Engineer: The target is ribosomal protein S16 from Vermamoeba vermiformis: MPAKKIIIRFERIGRYKAPLYNVVVVKGNKKHHTKFYSKIGLYVPLYTNRFFFMNLKELSFWLSRGAQIRGRLSKLIINLLSFN

The starting nanobody, numbered sequentially, is: QVQLQESGGGLVQAGGSLRLSCAASGITLKYHFLAWYRQTPGKQRERIAIIASDGDTNYVDSVKGRFTISRDDAKNTMYLQMNSLIPEDTAVYYCNLLKFTEYGIVQFWGRGTQVTVSS

Folding the sequences together gives this model.
């Protein structure tokens, strides 16, 4: 039964003008439950080398459970895969 | 076993349109990023369009505005609509699926379909 959705997306953290993003795994209707199942990565867009990290083991696990990458995380990944 | 099968290639006049299809078996497209590549003789295979699992897309500049990648997860099929074709679009077009694994990204490829655009 498709009773639950598992979403992988950014969670904005950090201060004004200092954006930081966790990569989080959430249940689709998370406002009625705990905030997320897991934090699996970090994105620091203003860092000198634009740091981006995802735990591949955790990513693979949640994707196998039917998780869907969404939002600005999806856009970032597409851009990183844009050439070659 | 994952298999990708392209169809819809062929010969078309410049300015014409063509729609490529990629049918998948052995894997559900719904959860994966998908792409179209093309290759001309003597050159490296070039990714020209990518579509995320949520439907978000990106294109190389040379096809932007003319080509549209799409997915029909219910039919387990991906498409490439190619409009305003020019002779420079002549290439073998490949369907590509990107599977995220704990060791990195594993790619699956179709066998390719020839698109030839005549002037």
């Amino acid at each position: 039964m498709p009773a639950k959705k598992i979403i992988i997306r950014f969670e904005r953290i950090g201060r004004y003008k200092a954006p930081l993003y966790n990569v989080v795994v959430v249940k689709g209707n998370k406002k009625h439950h705990t905030k997320f199942y897991s934090k699996i990565g970090l994105y620091v867009p203003l860092y000198t080398n634009r740091f981006f990290f995802m735990n591949l083991k955790e990513l693979s696990f949640w994707l196998s459970r039917g998780a869907q990458i969404r939002g600005r995380l999806s856009k970032l990944i597409i851009n990183l895969l844009s050439f070659n | 076993q994952v298999q990708l099968q392209e169809s819809g290639g062929g010969l078309v006049q410049a300015g014409g349109s063509l729609r490529l299809s990629c049918a998948a078996s052995g894997i559900t497209l719904k959860y994966h990023f998908l792409a179209w590549y093309r290759q001309t003789p003597g050159k490296q295979r070039e990714r020209i369009a990518i579509i995320a699992s949520d439907g978000d897309t990106n294109y190389v500049d040379s096809v932007k505005g003319r080509f549209t990648i799409s997915r029909d997860d219910a039919k387990n099929t991906m498409y490439l609509q190619m409009n305003s074709l020019i002779p420079e679009d002549t290439a073998v077009y490949y369907c590509n699926l990107l599977k995220f694994t704990e060791y990195g990204i594993v790619q699956f490829w179709g066998r390719g379909t020839q698109v030839t655009v005549s002037s």

Analyst: Structures and binding outcomes here are all computed, not measured, and reflect how a prediction model judges the interface.

Engineer: Does the nanobody swap p.Phe100Tyr, in CDR3, favour or disfavour binding?

Analyst: It strongly disfavours predicted binding. Phe100 rests against the target's Leu59, Leu63 and Ile77, whereas the variant cannot be placed reliably. The added hydroxyl may suit that greasy patch poorly. The start remains the parent sequence.

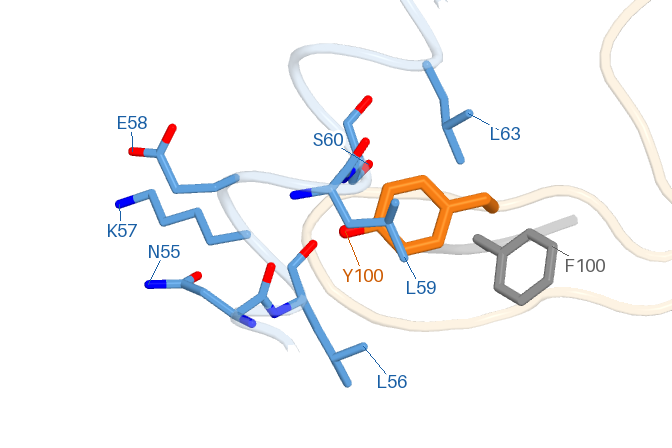
The swap p.Phe100Tyr is overlaid on the earlier pose near target Leu59, Ser60 and Leu63, with the old side chain gray, the new orange and target residues blue. Dashes in these pictures mark polar contacts in a single prediction; the description keeps to bonds found in a majority of the models.

Engineer: Are p.Lys30Ser in CDR1 and p.Thr101Pro in CDR3 together a help, a hindrance or neither?

Analyst: A large predicted hindrance. Lys30 has no stable partner and Thr101 only grazes target Leu56 and Ser60, so contacts don't explain why this design has no dependable pose. Proline might distort the loop, but neither swap is isolated.

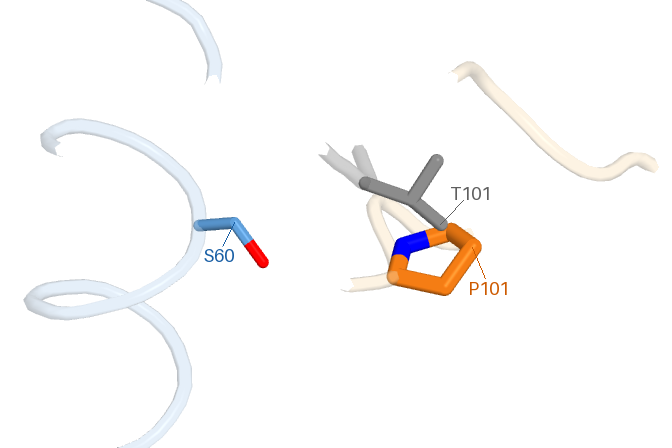
The swap p.Thr101Pro is overlaid on the earlier pose beside target Ser60.

Engineer: Consider p.Phe33Arg in CDR1 with p.Ile50Val in CDR2. Do they raise, lower or preserve binding?

Analyst: They lower predicted binding sharply. Phe33 lies against target Ile69, Ile77 and Ile78, and the binder's Ile50 against target Ile78 and Leu81. No convincing pose remains. Burying a charge or trimming the nonpolar surface could each be responsible.

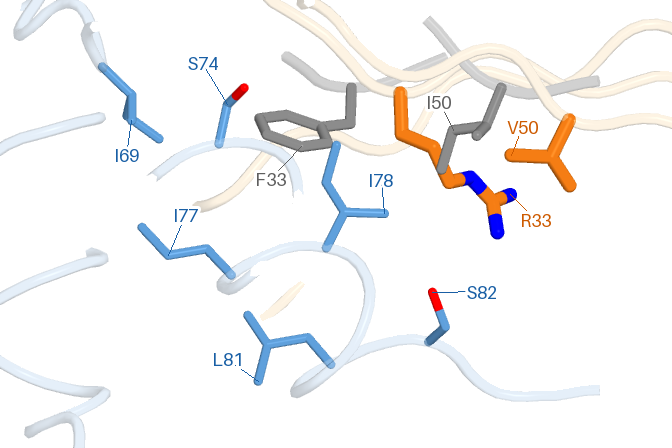
The swaps p.Phe33Arg and p.Ile50Val appear with target Ile69, Ile77, Ile78 and Leu81.

Engineer: Comment on p.Asn58Asp in CDR2 with p.Leu98Tyr in CDR3.

Analyst: The pair favours modelled binding, and this design becomes the parent sequence. Asp58 still touches target Ile78 but loses the asparagine's hydrogen bond to target Asn79. Tyr98 meets target Leu81 as leucine does, and the binder's Phe33 now reaches it too. The larger ring may tighten that cluster, though this design alone cannot divide the credit.

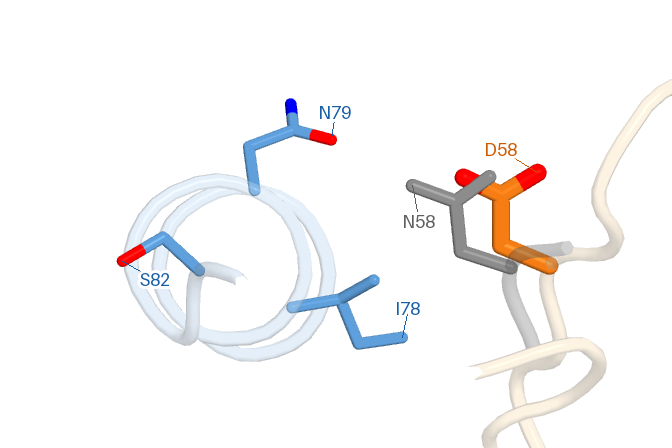
The swap p.Asn58Asp appears with target Ile78, Asn79 and Ser82.

Engineer: What is your verdict on p.Tyr31Asp in CDR1 with p.Phe100Tyr?

Analyst: Neither help nor hindrance in the prediction, so the parent sequence stays. Tyr31 leans on target Gly66, while Asp31 just brushes target Gln68. The pose shifts, and Tyr100 leaves the target's Leu59 and Ile77 for Ser60 and Ser64, keeping Leu63. Tyrosine is thus tolerated in this context, perhaps because its surroundings are more polar.

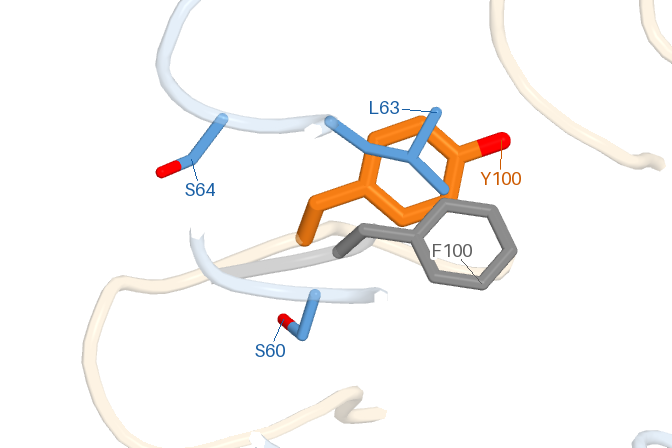
The swap p.Phe100Tyr appears with target Ser60, Leu63 and Ser64, the old binder overlaid on the new pose.

Engineer: Does p.Asp54Glu, in CDR2, raise, lower or preserve binding?

Analyst: It lowers computed binding. Asp54 sits against the target's Arg70 and hydrogen-bonds to its Gly71 backbone and Ser74. Glutamate keeps only the Ser74 bond. The charge is unchanged, so the extra length probably spoils the fit.

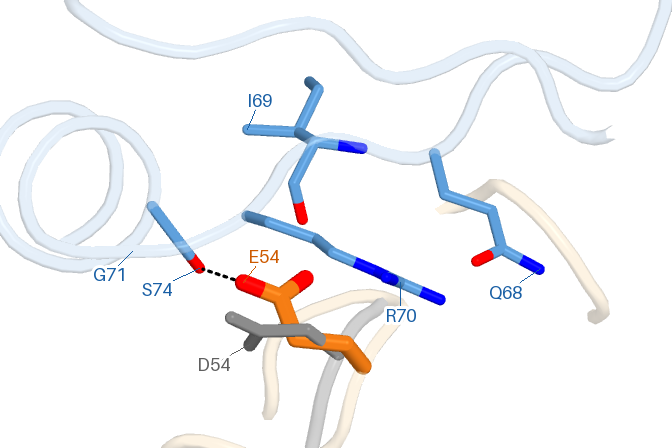
The swap p.Asp54Glu appears with target Arg70, Gly71 and Ser74.

Engineer: Do p.Ala52Gln in CDR2 and p.Tyr103Arg in CDR3 favour or disfavour binding?

Analyst: Together they heavily disfavour predicted binding. Ala52 nestles against target Ile78, and the binder's Tyr103 skims target Leu56. The variant has no trustworthy placement. Glutamine may be too large and polar for alanine's spot, but the arginine could also contribute.

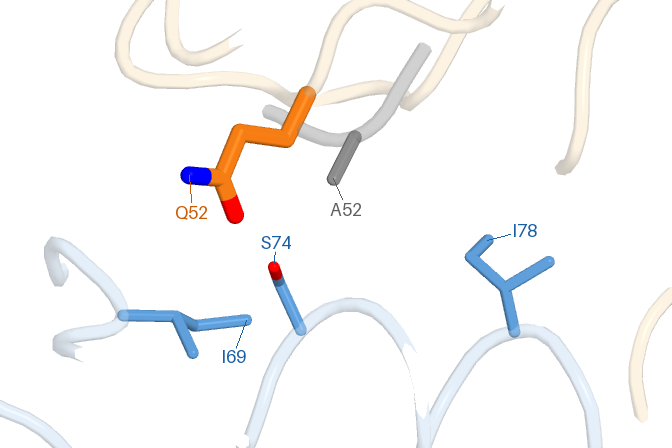
The swap p.Ala52Gln appears with target Ile69, Ser74 and Ile78.

Engineer: Is p.Tyr31Thr a help, a hindrance or neither?

Analyst: A predicted help, and it joins the parent sequence. Threonine keeps the contact with target Gly66, and the binder's Asp54 gains one with target Gln68. A compact side chain may let the binder settle more closely against this target loop.

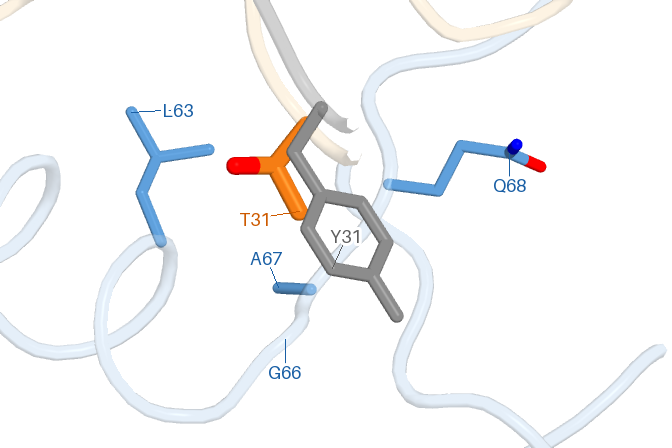
The swap p.Tyr31Thr appears with target Gly66, Ala67 and Gln68.

Engineer: Consider p.Ser53Asn with p.Asp56Tyr, both in CDR2. What happens to binding?

Analyst: It is predicted to fall. Ser53's backbone hydrogen-bonds to target Gln68; asparagine instead rests on that residue and bonds to the backbone of target Ile69. Tyr56 still lies against target Lys75 and Ile78 but cannot make aspartate's salt bridge to the lysine. That loss is a plausible cause, though the swaps are not separated.

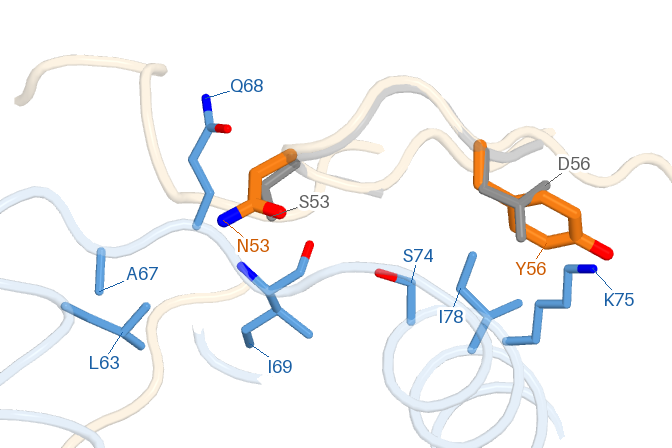
The swaps p.Ser53Asn and p.Asp56Tyr appear with target Gln68, Ile69, Lys75 and Ile78.

Engineer: With Thr31 now in the binder, does p.Asp54Glu favour or disfavour binding?

Analyst: It again disfavours modelled binding. This time glutamate holds the target's Arg70 and Gly71 backbone but gives up Gln68 and Ser74. The longer side chain seems unable to satisfy all of aspartate's partners at once.

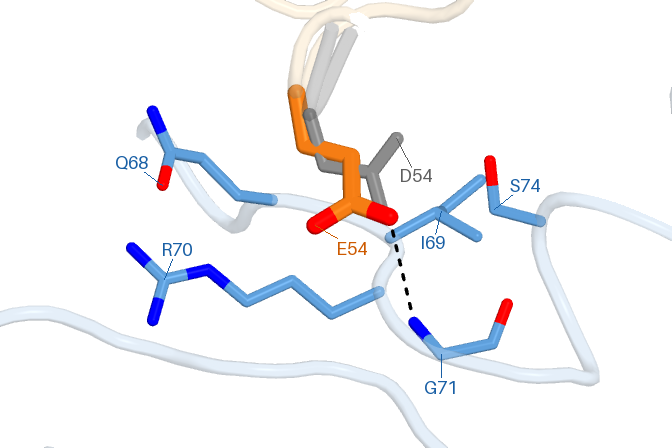
The swap p.Asp54Glu appears with target Gln68, Arg70, Gly71 and Ser74.

Engineer: What is your verdict on p.Ile50Leu in CDR2 with p.Glu102Asp in CDR3?

Analyst: A major hindrance to predicted binding. Leu50 keeps target Ile78 but loses Leu81. Where Glu102 touches target Lys57, Asp102 meets the target's Phe61, hydrogen-bonds to its Ser64 and forms a salt bridge with its Arg65. Meanwhile, binder Thr31 and Ser53 lose their hold on the target loop. Conservative swaps can apparently cost more than a new salt bridge repays, though neither can be blamed alone.

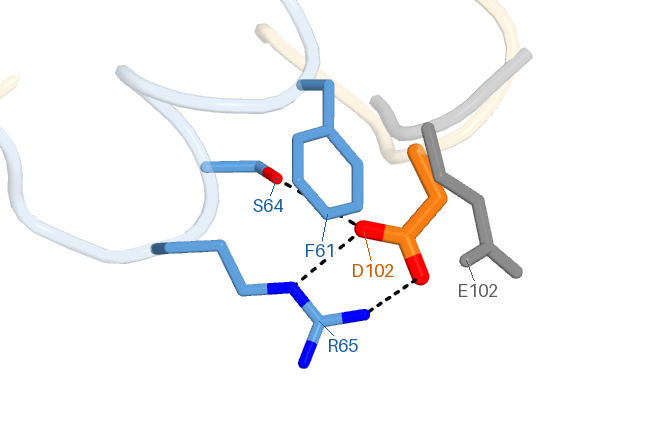
The swap p.Glu102Asp appears with target Phe61, Ser64 and Arg65, the old binder overlaid on the new pose.

Engineer: Does p.Asp54Asn raise, lower or preserve binding?

Analyst: It lowers expected binding. Asparagine loses aspartate's hydrogen bonds and only grazes target Ile69 and Ser74. The binder's Asp56 also loses its salt bridge to target Lys75. Size hardly changes, which suggests that the carboxylate itself matters.

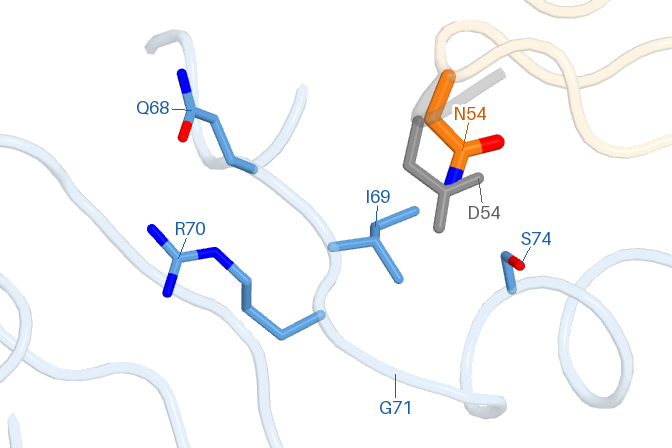
The swap p.Asp54Asn appears with target Ile69, Arg70, Gly71 and Ser74.

Engineer: Comment on p.Tyr98Leu, which restores the starting residue.

Analyst: It disfavours predicted binding. Either side chain touches target Leu81, but with leucine the binder's Phe33 no longer does. This isolates a benefit from Tyr98, probably through support of neighbouring packing, and tyrosine stays.

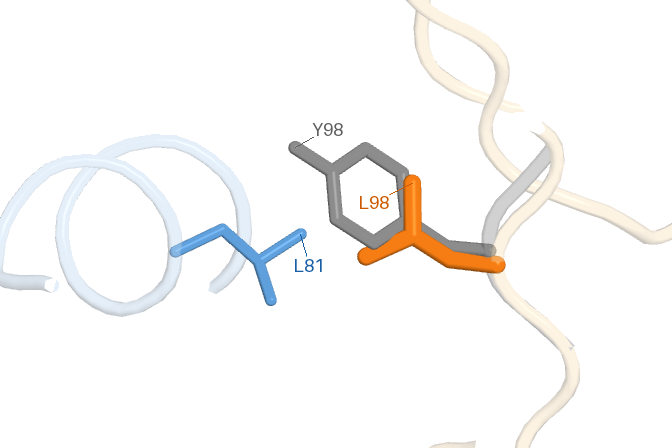
The swap p.Tyr98Leu appears with target Leu81.

Engineer: Are p.Thr31Ile and p.Ser53Arg together a help, a hindrance or neither?

Analyst: A hindrance, by the prediction. Ile31 loses threonine's contact with target Gly66. Arg53 trades the bond to target Gln68 for bonds to the backbone of target Leu63 and Ala67. The pose shifts, and the binder's framework Arg47 lets go of target Ser82. Either swap could drive this.

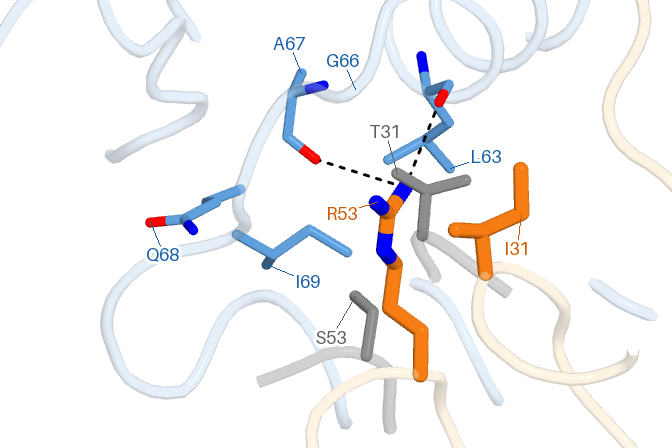
The swaps p.Thr31Ile and p.Ser53Arg appear with target Leu63, Gly66, Ala67 and Gln68.

Engineer: Consider p.Phe33Asp. Does it raise, lower or preserve binding?

Analyst: It lowers computed binding greatly. The ring spans the target's Ile69, Ser74, Ile77, Ile78 and Leu81. Aspartate, in a different pose, only touches Ile78 and hydrogen-bonds to Ser74. As the earlier arginine also suggests, charge seems a poor replacement for a ring on this hydrophobic surface.

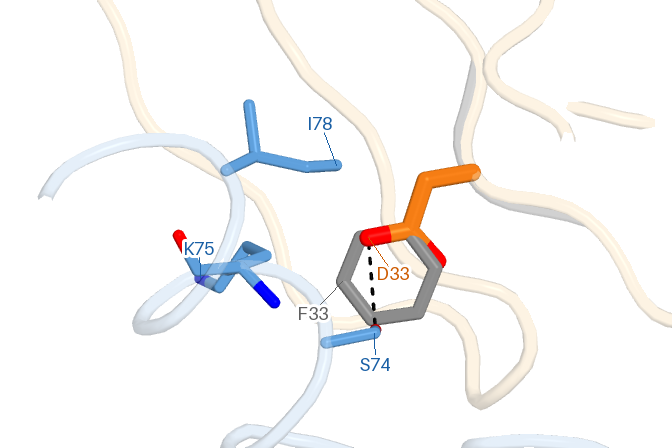
The swap p.Phe33Asp appears with target Ser74, Lys75 and Ile78, the old binder overlaid on the new pose.

Engineer: Does p.Thr101Val favour or disfavour binding?

Analyst: It is predicted to do neither, so threonine stays. These similarly shaped residues both just skim target Leu56 and Ser60, and the hydroxyl appears to add little.

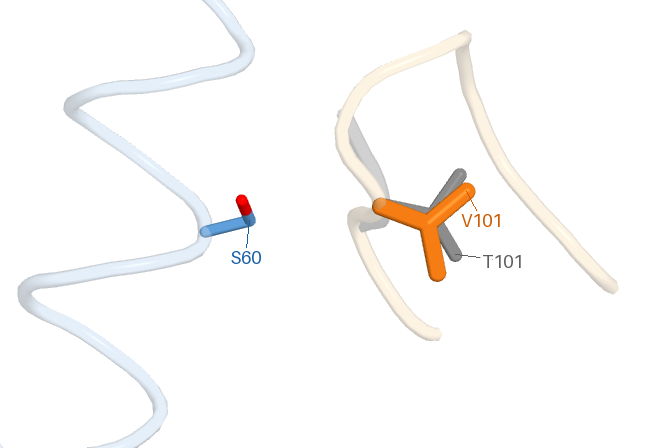
The swap p.Thr101Val appears with target Ser60.

Engineer: What is your verdict on p.Asp54Gln?

Analyst: A hindrance to modelled binding. Glutamine still rests on the target's Gln68 and Arg70 but loses the hydrogen bonds to its Gly71 and Ser74. Being longer and neutral, it probably combines the drawbacks of glutamate and asparagine.

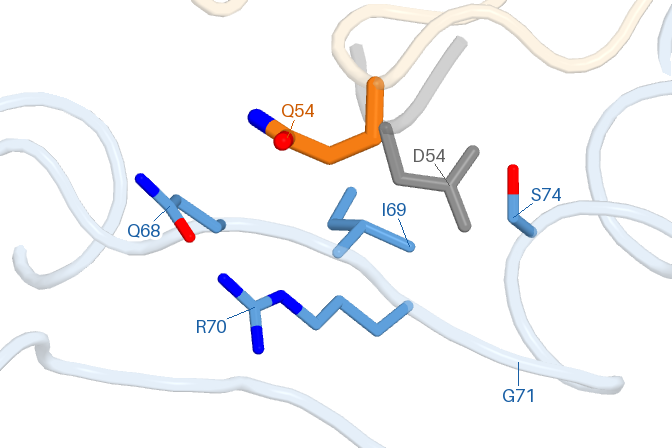
The swap p.Asp54Gln appears with target Gln68, Arg70, Gly71 and Ser74.

Engineer: Which design is best overall?

Analyst: The one carrying p.Tyr31Thr, p.Asn58Asp and p.Leu98Tyr. Its predicted binding is far better than the start's, with moderate confidence in the interface. Its sequence is: QVQLQESGGGLVQAGGSLRLSCAASGITLKTHFLAWYRQTPGKQRERIAIIASDGDTDYVDSVKGRFTISRDDAKNTMYLQMNSLIPEDTAVYYCNLYKFTEYGIVQFWGRGTQVTVSS

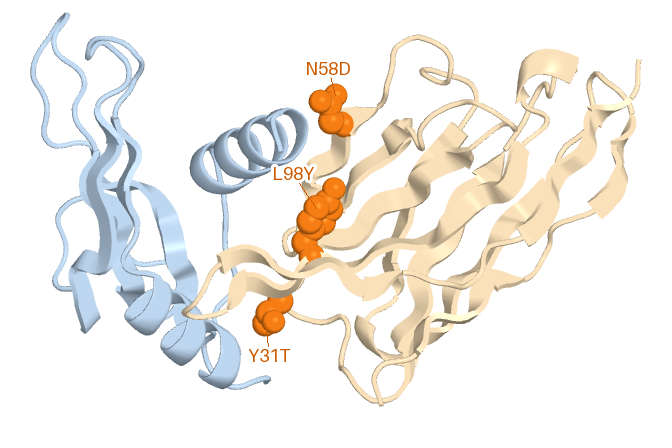
The whole complex shows the target in pale blue and the binder in pale orange, with side chains that differ from the start as orange spheres.

Engineer: What does this target want from a binder?

Analyst: The predictions favour hydrophobic cover for the target helix bearing Ile77, Ile78 and Leu81. The binder supplies it with aromatic Phe33 and Tyr98, alongside Ile50 and small Ala52. Along the target loop from Gly66 to Gly71, they favour compact threonine at binder position 31 and a short acid at 54, where aspartate beats glutamate, asparagine and glutamine.

They also support keeping the binder's Ser53, Asp56 for its salt bridge to target Lys75, and Glu102, although these, like positions 50 and 52, are only changed in pairs. Phenylalanine is the safer ring at binder position 100, and Asp58 has no demonstrated benefit of its own. The predictions argue against putting charge or polar bulk on the hydrophobic patch, and against assuming that a similar side chain will fit equally well.